# Nanobody mutations against a PepSY domain-containing protein

The target was a PepSY domain-containing protein from Robiginitomaculaceae.

Target sequence: MKRFMTGLSVASMLFAYSAFAFDNIKIKKSEVPAAALATAEYYAPGVTFFRYAYEDEEGVRVYEFEAIDPDGRHIEVDVLADGALQEIEWEKKMDEVPAGVRASLELKYPDMQVSFIEASIRPDGSFHYEFEGVDADGDFMDVEIVDTDLDVKRVATN

Starting nanobody, numbered sequentially: QVQLVESGGGLVQAGGSLRLSCAASERTVIIIVMGWFRQAPGKEREFVAAIELIGDTTDYADSVKGRFTISRDNNKNTISLQMNSLKPEDTAVYYCAAQDRIGISTDEEVYQHWGQGTQVTVSS

Predicted structure:
Amino acid sequence: MKRFMTGLSVASMLFAYSAFAFDNIKIKKSEVPAAALATAEYYAPGVTFFRYAYEDEEGVRVYEFEAIDPDGRHIEVDVLADGALQEIEWEKKMDEVPAGVRASLELKYPDMQVSFIEASIRPDGSFHYEFEGVDADGDFMDVEIVDTDLDVKRVATN
Amino acid sequence: QVQLVESGGGLVQAGGSLRLSCAASERTVIIIVMGWFRQAPGKEREFVAAIELIGDTTDYADSVKGRFTISRDNNKNTISLQMNSLKPEDTAVYYCAAQDRIGISTDEEVYQHWGQGTQVTVSS
């Protein structure tokens, strides 16, 4: 569904996620708040957004701006109605992940078979790498590594 | 406030090498691109090299391409500039700079944070 770009993916879901509702609603550019558009254009200058949407998370509306950058990378900028940046996200390949982050993943989960990688920057400046895949038993798993301190945390994938 | 701290400058003979480093002192702000500008005496400050911190995208000024290599260190918020085959024309104050926007810019006005600079002197 439309939230797979934030590191929670229906494709990585356990059966509990099959009942999870995604409220991502596609909208026109003219329907986004001016403050949110200004923020997305500030952080991603020179790109053309091809999709605008929003999602309501715990009573807070988050606007989502999707583009392909000049290098062909899919990016998303998530902004609140008042223009506050929530997140910037990229889909990545393993060879685009810093060596220290890859080494930390291999040390903690040497048998993980990775199928999806997302990098993100949060408003506090922290870099997060999320890895989705399966463990040695074939069970779905989701691992997040904070690049700034290489803290490895298994995320609940239900 | 972000404070950028350069190190590794100095005096070297033409044909030699130097490695500059730059560390950001603060982790509570967004930094997407870090890079280097330089200013020789009597000249405008000019772009040298930059790297996007979340990925592998780099860019170089034509005058340094093939001789200089920018990289991100394993520790976040630190970049390095390996300068090989140095020429007297590379003599300048080298400034570390950072921007909070996607996409490497060669325009210094896009960069919000600047270091104090480190002197590189290449003797003939």
């Amino acid at each position: 569904m439309k939230r797979f770009m934030t590191g929670l993916s229906v494709a990585s879901m356990l059966f509990a996620y099959s009942a999870f509702a995604f409220d991502n609603i596609k909208i026109k550019k003219s329907e986004v708040p001016a403050a949110a558009l200004a923020t997305a254009e500030y952080y991603a200058p020179g790109v053309t957004f091809f999709r605008y949407a929003y999602e309501d998370e715990e009573g807070v509306r988050v606007y989502e701006f999707e583009a392909i950058d000049p290098d062909g990378r899919h990016i998303e900028v998530d902004v609140l109605a008042d223009g506050a940046l929530q997140e910037i996200e990229w889909e990545k390949k393993m060879d685009e992940v810093p060596a220290g982050v890859r080494a930390s993943l291999e040390l903690k989960y040497p048998d993980m078979q990775v199928s999806f990688i997302e990098a993100s920057i949060r408003p506090d400046g922290s870099f997060h790498y999320e890895f989705e895949g399966v463990d040695a038993d074939g069970d779905f798993m989701d691992v997040e590594i904070v690049d700034t301190d290489l803290d490895v945390k298994r995320v609940a994938t239900n | 406030q972000v404070q950028l701290v350069e190190s590794g400058g100095g005096l070297v003979q033409a044909g030699g090498s130097l490695r500059l480093s730059c560390a950001a002192s603060e982790r509570t702000v967004i930094i997407i691109v870090m890079g280097w500008f330089r200013q020789a005496p009597g000249k405008e400050r000019e772009f040298v090299a930059a790297i996007e911190l979340i990925g592998d995208t780099t860019d170089y000024a034509d005058s340094v391409k093939g001789r200089f290599t920018i990289s991100r260190d394993n520790n976040k918020n630190t970049i390095s500039l390996q300068m090989n085959s140095l020429k007297p024309e590379d003599t300048a104050v080298y400034y570390c700079a950072a921007q909070d926007r996607i996409g490497i810019s060669t325009d210094e006005e896009v960069y919000q944070h600047w270091g104090q600079g480190t002197q590189v002197t290449v003797s003939s």

All structures and binding effects here came from computation, not measurement.

## Candidate 1: T28F and R101N

T28F with R101N was predicted to be strongly detrimental to binding, so the starting design remained the baseline. In CDR1, Thr28 had only grazed the target's Pro123 and Asp124. In CDR3, Arg101 had lain against the target's Tyr42, Tyr43 and Pro45 and hydrogen-bonded to the Tyr42 backbone. The mutant could not be placed reliably, and the bulky phenylalanine and shorter asparagine could not be judged separately.

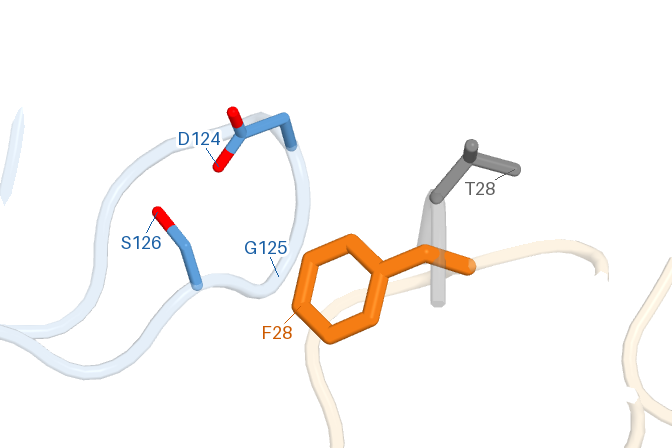
T28F overlaid on the earlier pose near target Asp124, Gly125 and Ser126, with the old side chain gray, the new one orange and the target blue. Throughout, dashed lines are the polar contacts of just the one model drawn; the discussion ignores those that don't recur across predictions.

## Candidate 2: E52N and D56I

Here's what E52N and D56I did: they raised predicted affinity, and both entered the baseline. CDR2 position 52 had no persistent contact before or after. Asp56 had merely brushed the target's Glu96, whereas Ile56 formed a backbone-to-backbone hydrogen bond with it and nestled against Glu96 and Pro98. Replacing an acid near a glutamate with a hydrophobic group plausibly helped, though neither mutation was tested alone.

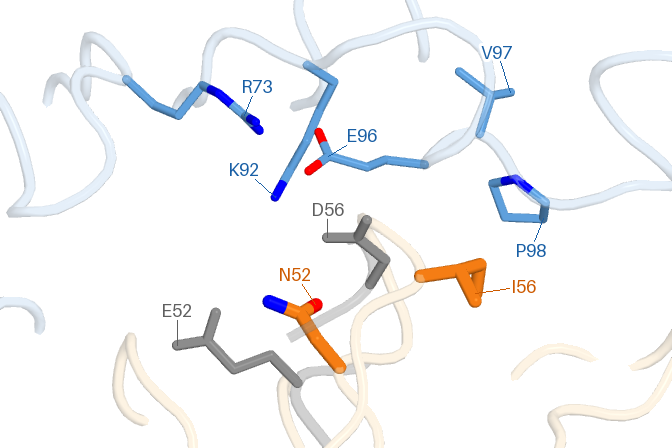
D56I and E52N near target Lys92, Glu96 and Pro98.

## Candidate 3: I30V and I54Y

The binder carrying I30V and I54Y fell far below the baseline in predicted binding and was dropped. Ile30 in CDR1 had contacted the target's Tyr43, Ile121 and Pro123; the smaller valine only skimmed Tyr43. Ile54 in CDR2 had rested on a strand surface formed by the target's Trp90, Ala119, Ser120, Ile121, Phe127 and Tyr129. Tyrosine kept much of this but lost Ser120 and Tyr129, its backbone hydrogen bond moving from Tyr129 to the target's Lys92.

The binder also shifted, separating its Ile56 and framework Arg72 from the target's Pro98 and breaking Arg72's salt bridge to target Asp147. Either size change could have disturbed the fit.

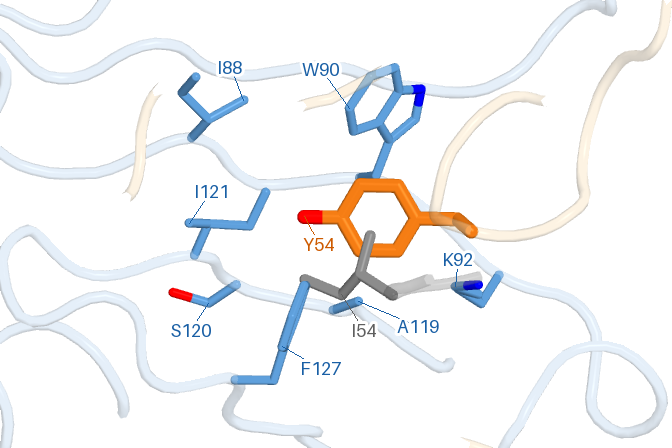
I54Y among target Trp90, Lys92, Ile121 and Phe127.

## Candidate 4: R27Y and R101Y

With R27Y and R101Y, the modelled complex seemed much more loosely bound, and the baseline stood. Arg27 in CDR1 had formed a salt bridge with the target's Asp149, while Arg101 had touched the target's Tyr42 and Pro45. No dependable binding arrangement emerged. Losing two positive charges against an acidic target may have hurt, but the two contributions were not separable.

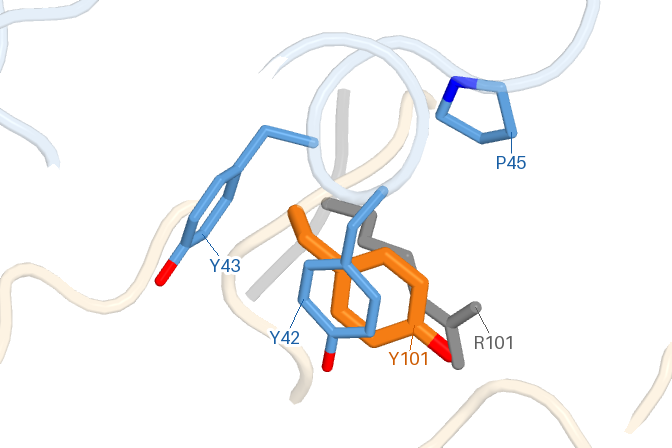
R101Y overlaid on the earlier pose beside target Tyr42, Tyr43 and Pro45.

## Candidate 5: N52I

N52I was likely beneficial for predicted binding and joined the baseline. Asn52 had made no lasting contact, but isoleucine reached the target's Trp90, whose broad ring presumably suited a nonpolar partner. The binder's Ile102 also gained contact with target Ile75, and the backbone hydrogen bond to target Tyr129 passed from binder Ile54 to Gly55.

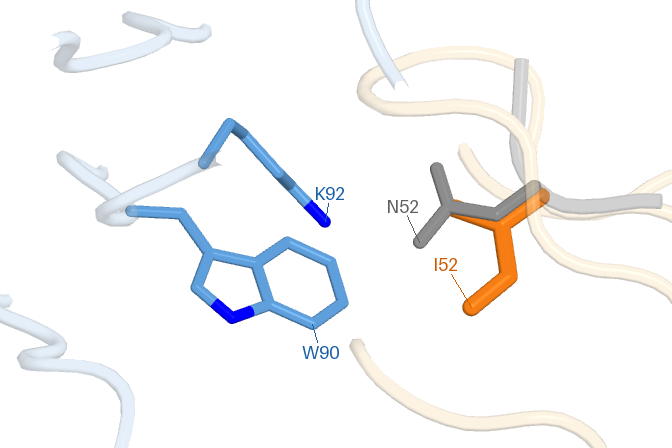
N52I beside target Trp90 and Lys92.

## Candidate 6: I54L

I54L sharply lowered predicted affinity and was not kept. Ile54 had touched the target's Trp90, Ala119, Ile121, Phe127 and Tyr129, with a backbone hydrogen bond to Lys92. Leucine retained only Ile121 and Phe127. The binder moved, its Ile32 leaving target Ile121 and its Ile102 leaving target Ile75. Leucine is similarly hydrophobic but branches farther from the backbone, so shape probably mattered in this setting.

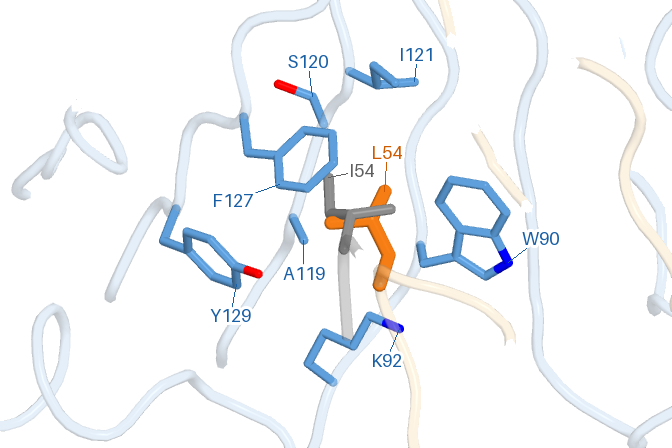
I54L among target Trp90, Ala119, Ile121, Phe127 and Tyr129.

## Candidate 7: R101I

Carrying R101I, the binder was predicted to underperform the baseline by a wide margin and was set aside. Isoleucine kept arginine's contacts with the target's Tyr42 and Pro45 and even added Tyr43. However, the binder repositioned, losing the contact between its Ile54 and target Tyr129 and the hydrogen bond from its Gln112 to target Tyr42. Nonpolar contact was apparently no substitute for arginine's reach or charge.

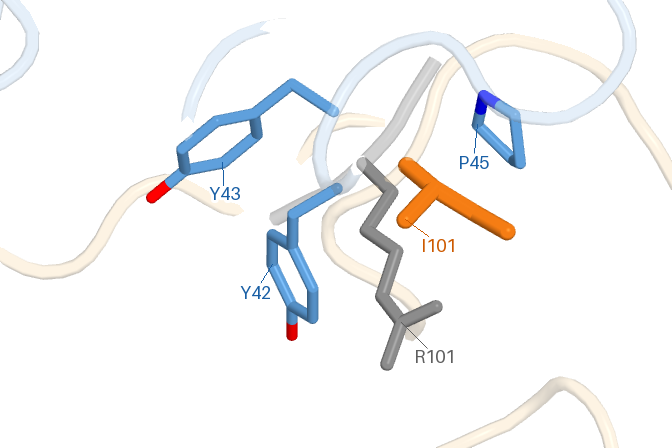
R101I beside target Tyr42, Tyr43 and Pro45.

## Candidate 8: I54L and T57S

With I54L and T57S, the modelled complex seemed about as tightly bound as the baseline, which stayed unchanged. This time Leu54 kept the target's Ala119, Ile121 and Phe127 and the Lys92 hydrogen bond, adding Ser120 but losing Trp90 and Tyr129. In CDR2, Thr57 had lacked a stable contact, and serine just grazed target Glu96. The smaller serine may have helped the loop accommodate leucine, though the contacts did not show how.

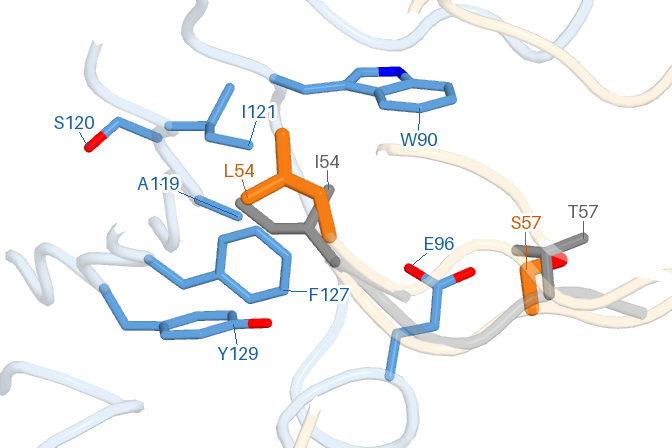
I54L and T57S near target Trp90, Glu96, Ile121 and Phe127.

## Candidate 9: V110Q

V110Q was predicted to be roughly neutral for binding and was not adopted. Neither valine nor glutamine at this CDR3 position consistently touched the target, which probably explained the tolerance. Elsewhere, binder Arg101 gained a hydrogen bond to the target's Tyr42 backbone, while binder Ile54 lost contact with target Trp90.

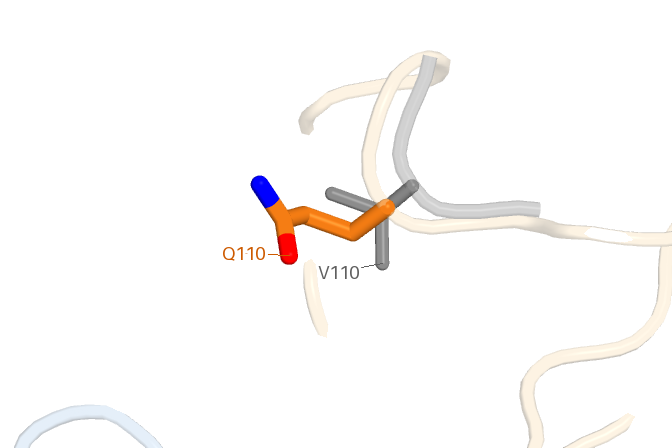
V110Q, with no target residue close enough to draw.

## Candidate 10: I54L and Q112D

Here's what I54L plus Q112D did: predicted affinity dropped steeply, so the baseline held. Leu54 preserved most of isoleucine's contacts, gaining target Ser120 and losing Tyr129. In CDR3, Gln112 had hydrogen-bonded to the target's Tyr42, which the shorter, charged aspartate hardly reached. That lost bond may have mattered, but I54L had also fared badly alone, so Q112D could not be singled out.

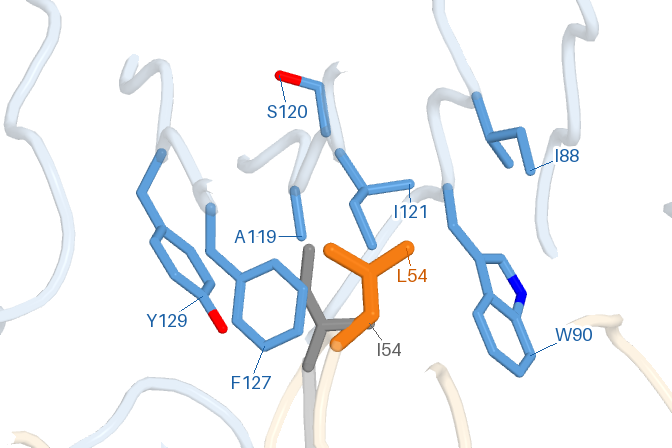
I54L near target Trp90, Ser120, Ile121, Phe127 and Tyr129.

## Candidate 11: D100S

The D100S binder trailed the baseline badly in predicted binding and was discarded. Asp100 in CDR3 had hydrogen-bonded to the target's Tyr42 and sat against both Tyr42 and Tyr43, on a helix. Serine made only glancing contact with them. Binder Ile30 also lost target Pro123, and binder Ile54 lost target Trp90. A carboxylate readily accepts a hydrogen bond from tyrosine, and serine was probably too short to replace it.

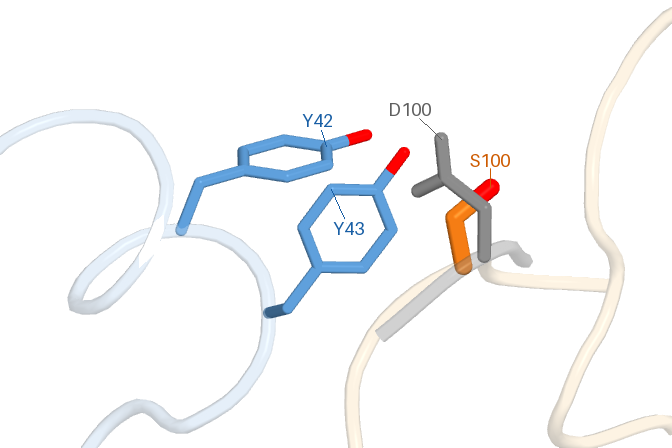
D100S beside target Tyr42 and Tyr43.

## Candidate 12: R101G

With R101G, the modelled complex seemed far more loosely bound, leaving the baseline in place. Glycine removed the side chain that had lain against the target's Tyr42 and Pro45, and no trustworthy complex was obtained. Extra CDR3 flexibility may have contributed, but together with R101I, the result suggested a need for arginine's long, charged side chain.

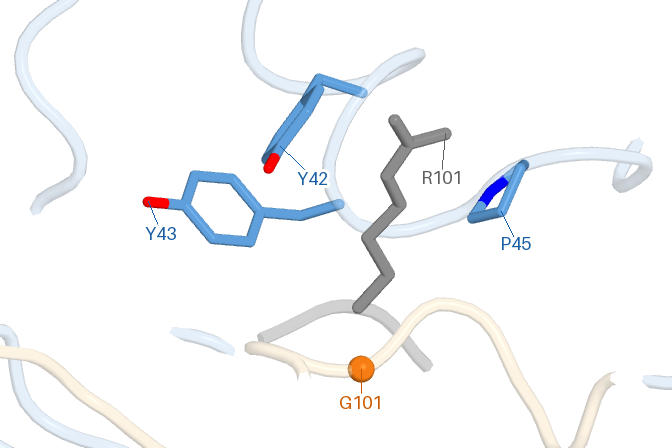
R101G overlaid on the earlier pose near target Tyr42, Tyr43 and Pro45.

## Candidate 13: I31E

I31E was predicted to be highly detrimental to binding and was rejected. Ile31 in CDR1 had only lightly touched the target's Phe127, yet the mutant had no reliable placement. So slight a contact did not explain the loss. Glutamate may have been repelled by the target's nearby Asp147, or unsettled the loop.

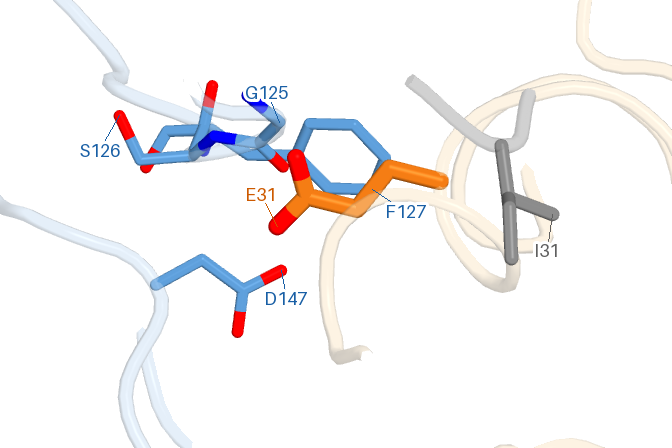
I31E overlaid on the earlier pose near target Gly125, Ser126, Phe127 and Asp147.

## Candidate 14: L53F and R101I

L53F with R101I greatly lowered predicted affinity, and neither was retained. Leu53 in CDR2 had leaned on the target's Phe127, and Arg101 on its Tyr42 and Pro45. The mutant's position was too uncertain to assign new contacts. Since R101I alone had already caused a large predicted loss, this said little about phenylalanine at 53.

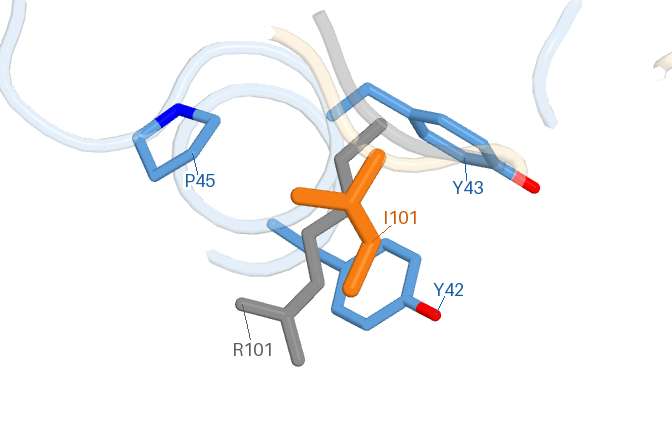
R101I overlaid on the earlier pose beside target Tyr42, Tyr43 and Pro45.

## Candidate 15: L53R and I102M

The binder with L53R and I102M was predicted to bind far less well than the baseline and was not carried forward. Arg53 still touched the target's Phe127. In CDR3, Met102 kept isoleucine's backbone hydrogen bond with target Tyr43 and its contacts with Ala44, Ile75, Ile88 and Trp90. Only the bond from binder Gly55 to target Tyr129 disappeared, so contacts explained little. A charge on a nonpolar surface or methionine's flexibility could have been responsible.

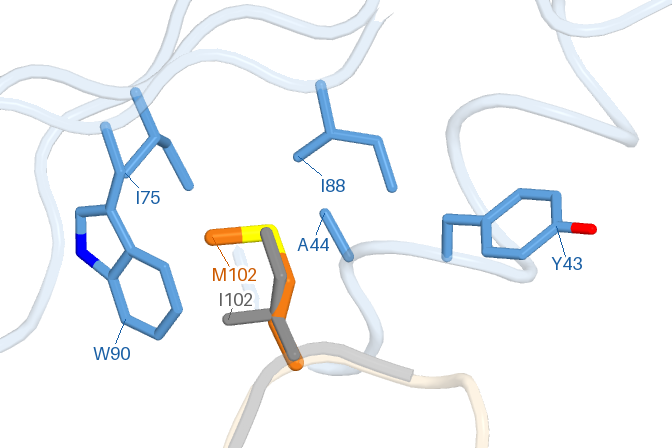
I102M among target Tyr43, Ala44, Ile75, Ile88 and Trp90.

## The resulting design

Candidate 5 was the best overall, carrying D56I and isoleucine at 52 (E52N, then N52I). It was predicted to bind better than the start, with a confidently modelled interface.

Final sequence: QVQLVESGGGLVQAGGSLRLSCAASERTVIIIVMGWFRQAPGKEREFVAAIILIGITTDYADSVKGRFTISRDNNKNTISLQMNSLKPEDTAVYYCAAQDRIGISTDEEVYQHWGQGTQVTVSS

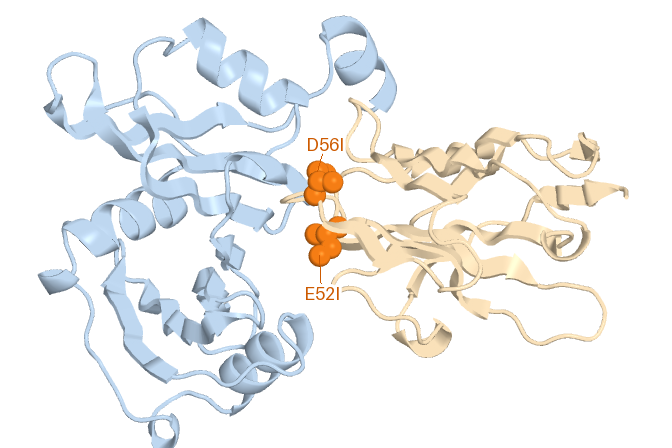
The whole final complex, with the target pale blue, the binder pale orange and side chains differing from the start as orange spheres.

## What this target wanted

The predictions favored aliphatic binder residues against the target's nonpolar surface: Ile52 on Trp90, Leu53 on Phe127, Ile54 across the strands, Ile56 on Pro98, Ile30 and Ile32 on Ile121, and Ile102 against Ile75, Ile88 and Trp90. Backbone hydrogen bonds from binder positions 54, 55, 56 and 102 accompanied this packing.

Around the target's Tyr42, they favored keeping the binder's Asp100 and long, basic Arg101, and possibly Gln112 as a hydrogen-bond partner. Framework Arg72 paired with target Asp147, and framework Lys76 with the target's Gly125 backbone and Phe127, though neither was mutated.

The predictions argued against replacing binder Arg101, shortening Asp100 or placing an acid at 31. Isoleucine was the safest choice at 54, where leucine was tolerated only alongside T57S, while position 110 accepted a polar substitute without predicted gain.